User: My target is a bacterial (4Fe-4S)-binding protein from Bacillota, possibly just one domain of it.

Target: MERNDYLKMLVEEMHSTTMATIGADGHPQTRVIDMMLWDKKGVYFLTAKGKAFYAQLMEQGYVAISATKDKKAVSLRGRIQNIHSEKLDEIFGKNPYMQKIYPGDTRAALEVFRVYEAEGEYFDITRIPAVIDQHQCLHCGRCAETCPRGTIRKRGQ

Starting minibinder, 73 residues: GSKLSPAEAKEILKMLDFLEEFFANNPKMRRQIRHLKRQVRNGDIDMTFDELIIAIFRKFGDWEDDHGFRLPP

Predicted starting complex, target first:
């Protein structure tokens, strides 16, 4: 699968994601963020001015994203760009549930963010017939350099 | 007086109706939303439309429900 196929999957198949930023205490924070749109430049989400999340985005300029659905997983991380109200009408047209939350001109509170220069991994557990031999693996995930699952994920980039 | 036009007030009240439903399991938050709705209806808002929406999300946008979910976008 190519990069745009993963972006399309994140938006159109998974949609609901967990997005991570750094909190004021220096520790990671997560929340559910819907991926609203994708194109050749990246993936797009939005949030309201006034939220602490908005301030974190403006200060940090970077996010990490994880999503799972139907035994598939995508991890994506990249820089963000505030594109203000660009693509907002397209996002609302493709995601009409947003009109219930932000009726009429109240969408003026939202700004759109592009995730770009992103890197990530794709994982499909249904394509891994043999996992770790438990009696030989001291710590699953800590032996990533020798784990067949890690090798398979690298080819999905 | 209010800086909100009648059309702006109607839109804000519709948004606040949604927020009240979102916080169905949070009586304290619902009471605060109902109080704000009364202020909007009575024309007791001294903010512009844009200022009020931002203030709403500053107050309610980071509030978590009893299960740790925050108000989406």

What is the site like?

Advisor: It centers on target residues 98–110 and 46–52. The binder's first helix lies against target I101 through T106, its third helix reaches target A48, K51, Y102, T106 and A109, and its tail runs past target K51 and Y102. All structures and binding outcomes here are predictions, with no measured affinities behind them.

User: Binder E11 touches target G104 and hydrogen-bonds to the D105 backbone, while binder F18 rests on target I101. Does predicted binding survive E11→M with F18→L?

Advisor: No, it weakens, and no reliable pose emerges. Methionine cannot reproduce glutamate's hydrogen bonding and leucine offers less surface than phenylalanine, so either mutation could be responsible.

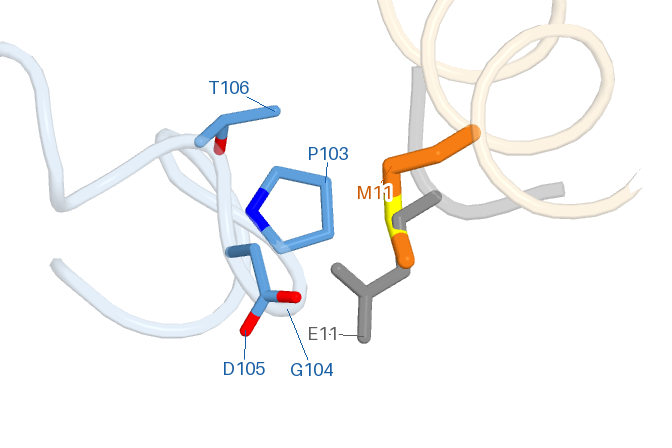
E11→M near target P103 through T106, with the old side chain gray, the new one orange and target residues blue. These views use one predicted model apiece and draw its polar contacts as dashes; the text goes by what most predictions agree on, which may be fewer bonds.

User: Binder R58 grazes target G50. Is R58→F worth pursuing?

Advisor: No, it is predicted to bind far worse, with no convincing placement. Such a faint contact doesn't explain so large a loss.

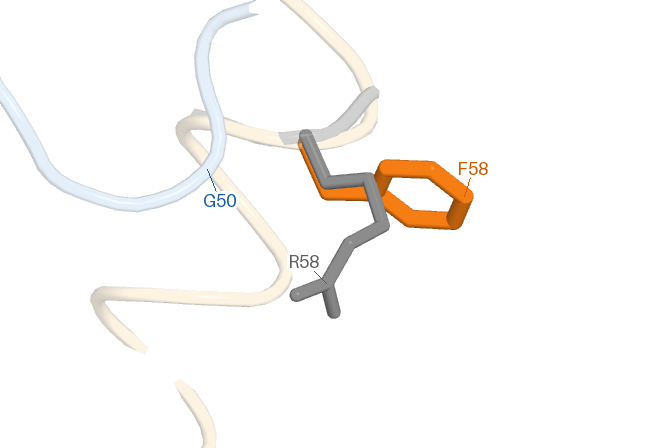
R58→F overlaid on the earlier pose, beside target G50.

User: Binder I53 sits against target T106 and A109. If I53→L were adopted, would it be worth keeping?

Advisor: Yes, predicted binding improves, and this becomes the running best. L53 keeps the same partners, but leucine branches farther from the backbone and favors helices, which may help it fit. Binder R70 gains a salt bridge with target D34 and leaves the like-charged R31, though binder M15 loses target P103 and binder L71 loses its backbone hydrogen bond to target K51.

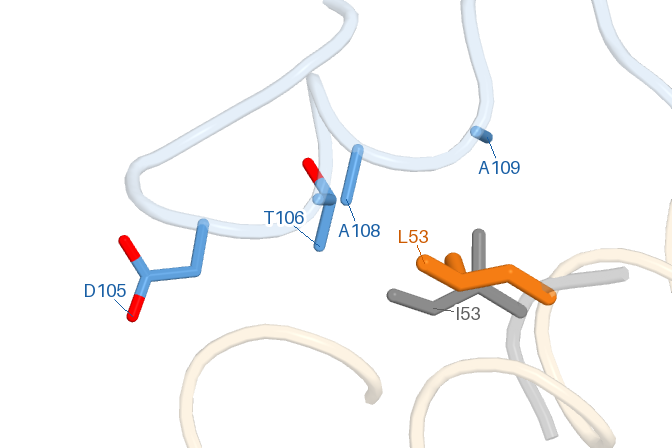
I53→L among target D105, T106, A108 and A109.

User: Binder F57 nestles among target A48, K51, Y102 and A109, and E11 still holds the target's D105 backbone. Does E11→F with F57→V tend to improve or spoil binding?

Advisor: It spoils it badly in the prediction, leaving no dependable pose. Valine may be too short to fill that space, but E11's hydrogen bond goes too, so the cause is uncertain.

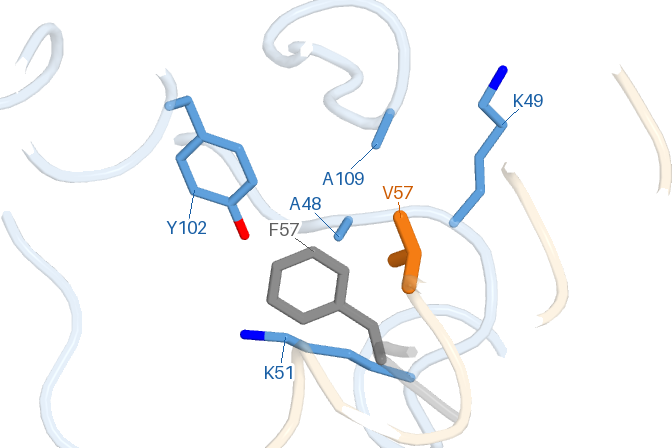
F57→V near target A48, K51, Y102 and A109.

User: Does binding survive F57→Y alone, among those same neighbors?

Advisor: No, it is expected to weaken sharply, and the binder finds no clear position. Tyrosine adds only a hydroxyl, which suggests this spot lacks room or a partner for a polar tip.

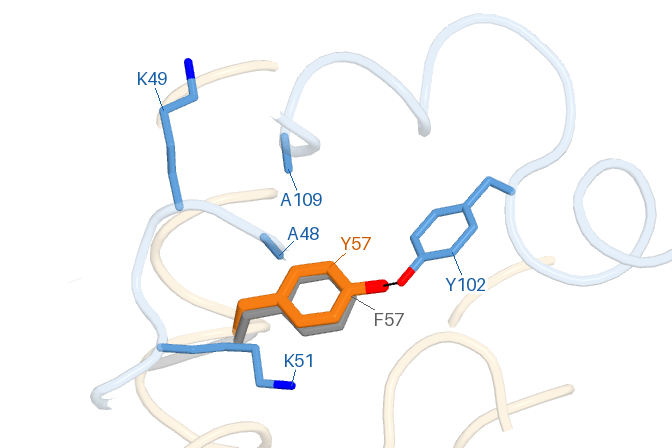
F57→Y near target A48, K51, Y102 and A109.

User: Besides the E11 and F57 contacts, binder I12 brushes target T106 and binder E64 forms a salt bridge with target K51. Is the combination of E11→D, I12→K, F57→N and E64→P worth pursuing?

Advisor: No, modelled binding is far worse, without a trustworthy pose. Asparagine gives up nonpolar bulk, and proline removes the salt bridge and may disrupt the helix, but no mutation can be singled out.

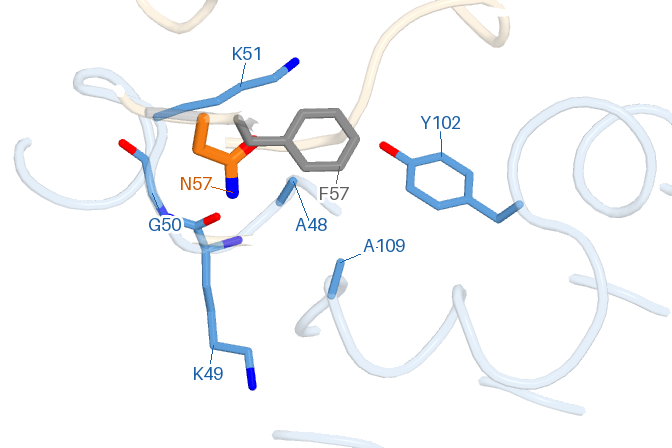
F57→N overlaid on the earlier pose, near target A48, K51, Y102 and A109.

User: Binder L53 lies on target T106 and A109. Would L53→Q be worth keeping?

Advisor: No, predicted binding declines. Q53 reaches the same residues, while binder K14 loses target P103. A polar amide probably suits these methyl-bearing neighbors less well than leucine does.

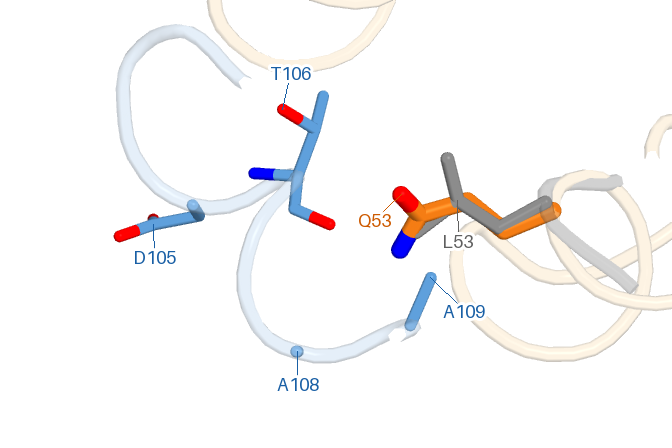
L53→Q among target D105, T106, A108 and A109.

User: Binder F18 covers target I101, I54 skims target K49 and G50, R58 leans on G50, and E64 pairs with target K51. Do F18→N, I54→T, R58→L and E64→P together help or hurt?

Advisor: They hurt greatly in the model, which settles on no pose. Lost nonpolar surface and a proline in the helix are both plausible causes.

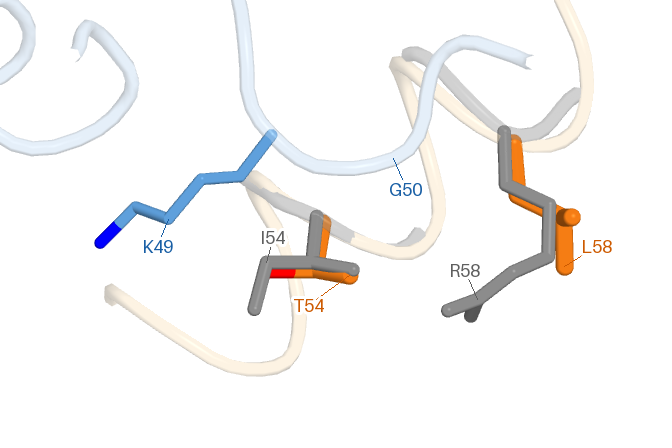
R58→L and I54→T overlaid on the earlier pose, beside target K49 and G50.

User: Binder F18 and P72 meet target I101, L53 meets target T106 and A109, and L71 grazes target K51. Does binding survive F18→M, L53→V, L71→M and P72→K?

Advisor: No, it is predicted to fall steeply, with no reliable placement. Valine may underfill position 53, though this design cannot separate that from the other mutations.

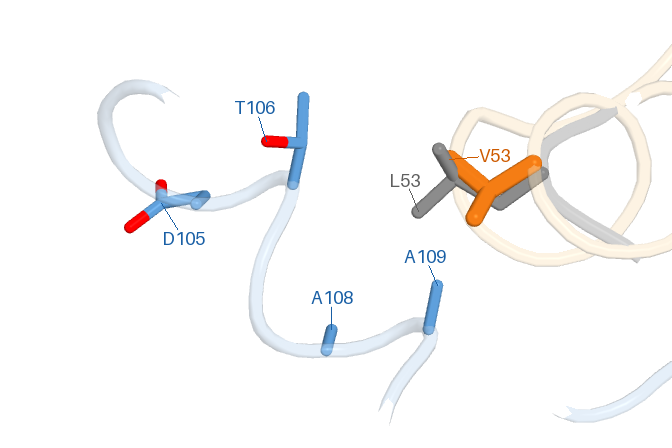
L53→V overlaid on the earlier pose, near target T106, A108 and A109.

User: With binder F57 beside target Y102 and binder P72 on target I101, is F57→Y plus P72→A worth pursuing?

Advisor: No, computed binding is far worse, and the pose is unresolved. Tyrosine alone already does this, so we learn only that alanine doesn't rescue it.

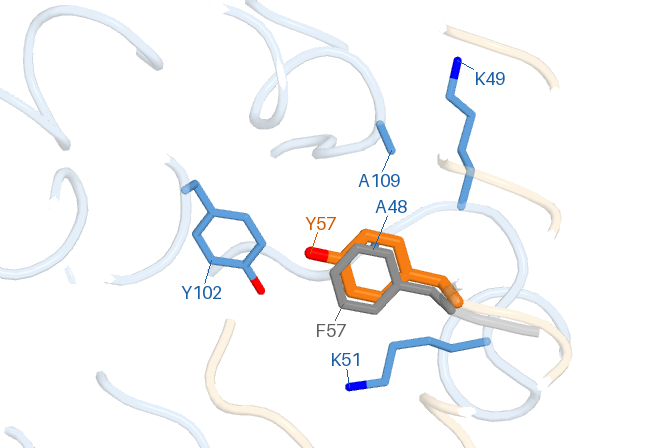
F57→Y beside target A48, K49, K51, Y102 and A109.

User: Binder F49 lies across target D105 and T106. Would F49→L be worth adopting?

Advisor: Not especially; predicted binding barely changes, so the running best stays. L49 keeps D105 but not T106. Binder D50 gains a salt bridge with target K49, while binder E8 nears the like-charged D105, R70 loses target D34 and P73 loses target M98. The ring seems dispensable here.

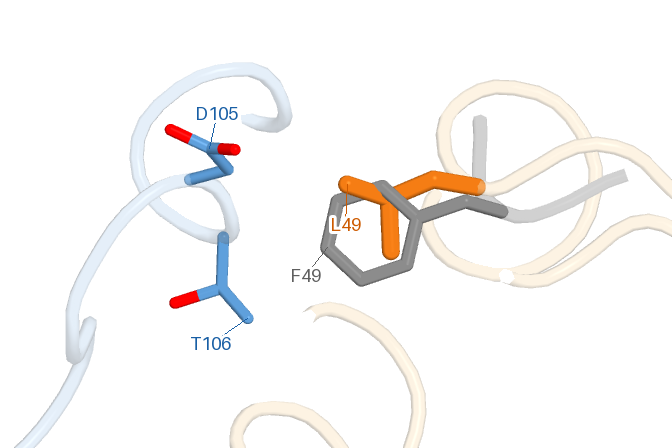
F49→L beside target D105 and T106.

User: Binder K14 touches target P103, and binder P72 touches target I101. Does K14→Q with P72→L tend to improve or spoil binding?

Advisor: It improves it in the prediction, and both mutations join the running best. The pose shifts, with Q14 still on P103 and L72 lacking a consistent partner. Binder P73 loses its hold on target L46, M98 and Y102. These contacts don't explain the gain, and neither mutation can take sole credit.

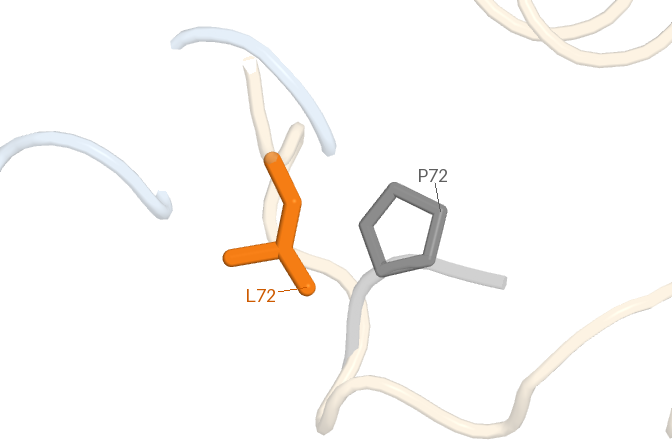
P72→L with the old binder overlaid on the new pose and no target residue close enough to draw.

User: Binder L53 now contacts target T106, A108 and A109. Does binding survive L53→V alone?

Advisor: No, it is expected to weaken greatly. The binder shifts, V53 misses A108 and binder F57 loses A109. New contacts from binder I54 to target K49 and binder P73 to target D34 don't compensate. Valine is probably too short, and it is also less favorable in a helix.

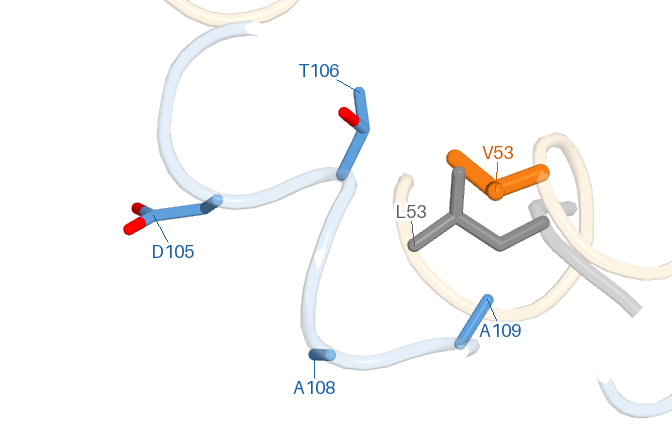
L53→V among target D105, T106, A108 and A109.

User: Binder E11 holds target G104 and D105, R58 meets target G50, L71 brushes target I101, and D66 has no lasting partner. Is E11→A with R58→E, D66→E and L71→I worth pursuing?

Advisor: No, it is predicted to bind worse. In a shifted pose, A11 only skims target P103 and T106, E58 stays on G50, and E66 and I71 have no stable contacts. Binder I54, F57 and R70 pick up target K49, G50 and the V32 backbone, respectively. Losing E11's hydrogen bond may outweigh those gains, but that mutation isn't isolated.

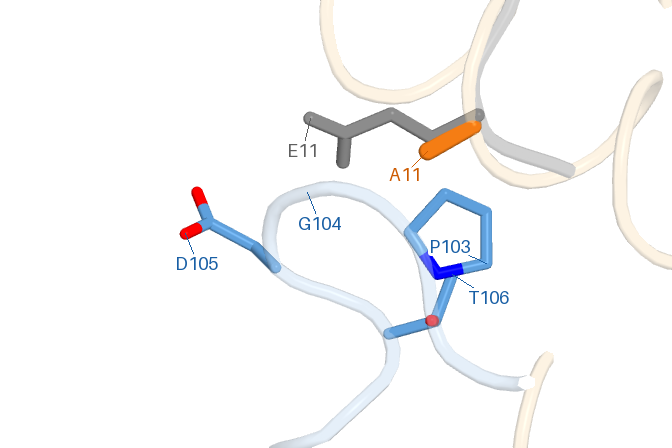
E11→A near target P103, G104, D105 and T106.

User: Binder E11 and F49 both touch target D105, while F18 and, faintly, L71 touch target I101. Would E11→D, F18→R, F49→L and L71→I be worth keeping?

Advisor: No, modelled binding declines sharply, with no credible pose. Aspartate may fall short of the D105 backbone, and arginine puts a charge against nonpolar I101. F49→L is a less likely cause, given its earlier neutral result.

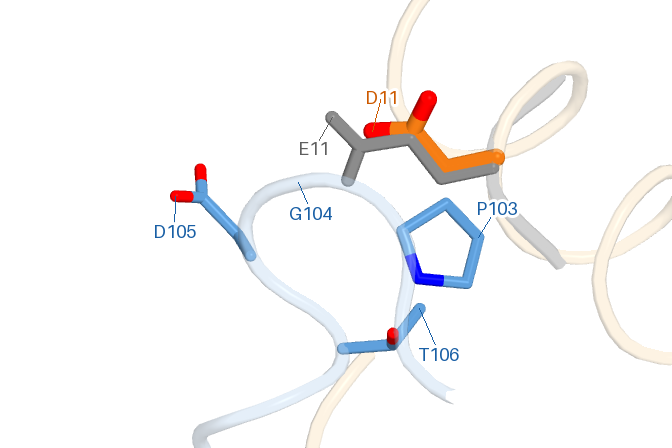
E11→D overlaid on the earlier pose, near target P103 through T106.

User: Binder D62 hydrogen-bonds to the backbone of target A52. Does D62→P help or hurt?

Advisor: It is predicted to hurt badly, and no firm pose remains. Proline cannot make that side-chain bond and probably distorts the third helix.

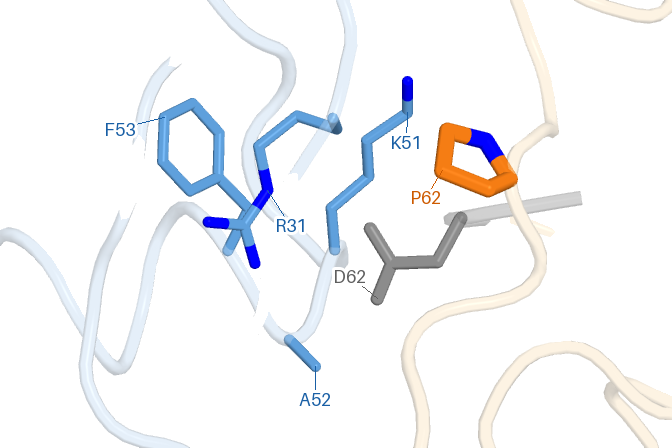
D62→P near target R31, K51, A52 and F53.

User: Binder D66 makes no regular contact with the target. Does binding survive D66→Y?

Advisor: No, computed binding drops steeply, without a dependable pose. The contacts don't explain this, though a bulky ring might crowd the target or disturb the binder's tail.

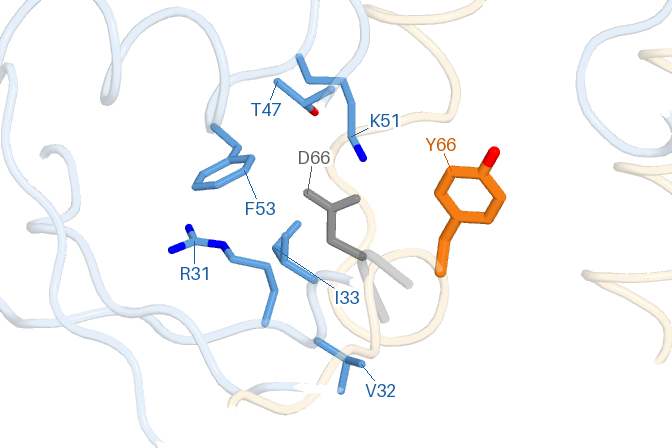
D66→Y overlaid on the earlier pose, near target R31, V32, I33, T47, K51 and F53.

User: Binder F49 touches target D105 and T106, F57 touches target A48, K51, Y102 and A109, F69 touches target I101 and Y102, and D66 is still unpartnered. Is F49→L with F57→M, D66→E and F69→A worth pursuing?

Advisor: Yes, it is predicted to bind better and becomes the running best. The pose shifts: L49 keeps D105, M57 keeps A48, Y102 and A109, and E66 and A69 have no lasting partners. Binder E11 gains target P103, I54 gains target K49, and E8 nears the like-charged D105. Flexible, nonpolar methionine may fit well at 57, but the gain belongs to the whole set.

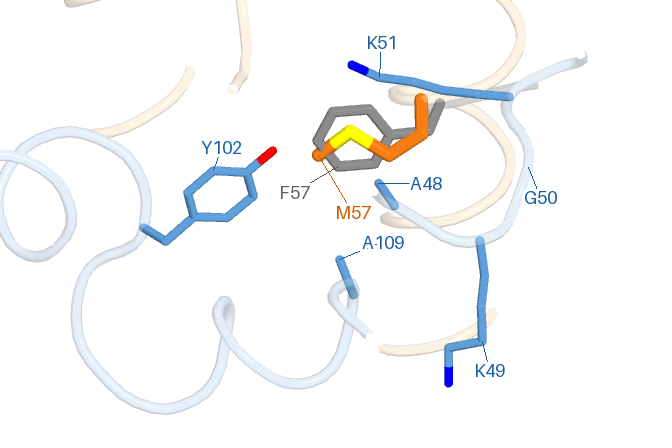
F57→M near target A48, K51, Y102 and A109.

User: Which design is best overall, and what does this target want?

Advisor: That last design, which carries K14→Q, F49→L, I53→L, F57→M, D66→E, F69→A and P72→L. Its interface is confidently modelled, and it is predicted to bind far better than the start.

Final sequence: GSKLSPAEAKEILQMLDFLEEFFANNPKMRRQIRHLKRQVRNGDIDMTLDELLIAIMRKFGDWEDEHGARLLP

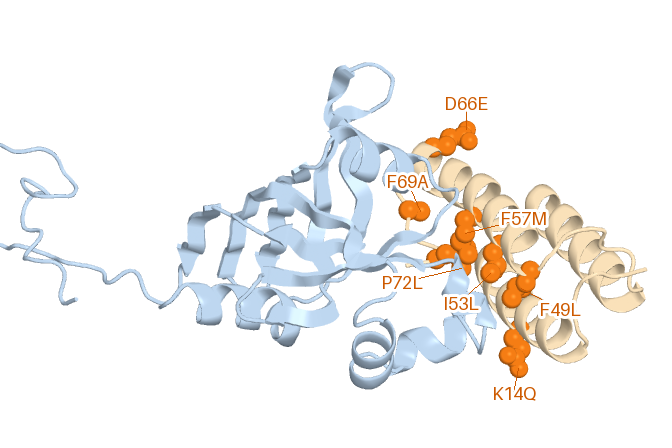
The final complex, with the target pale blue, the binder pale orange and side chains that differ from the start as orange spheres.

The predictions favor a nonpolar center. Binder position 53 does best with leucine against target T106 and A109, and position 57 takes phenylalanine or methionine against target A48, Y102 and A109. Position 49 accepts leucine or phenylalanine beside target D105.

On the first helix, they favor keeping M15 on target Y102 and T106, F18 on target I101, and E11 bonded to the D105 backbone despite the like charges. That evidence is weaker, since M15 is never varied and the others change only in combinations. The final model also pairs binder E64 with target K51 and binder R70 with target D34, while the tail's backbone hydrogen-bonds to target K51 and Y102.

The predictions disfavor valine or glutamine at 53, tyrosine at 57 or 66, phenylalanine at 58 and proline at 62. As binder positions 58 and 66 suggest, a residue with little target contact is not necessarily free to change.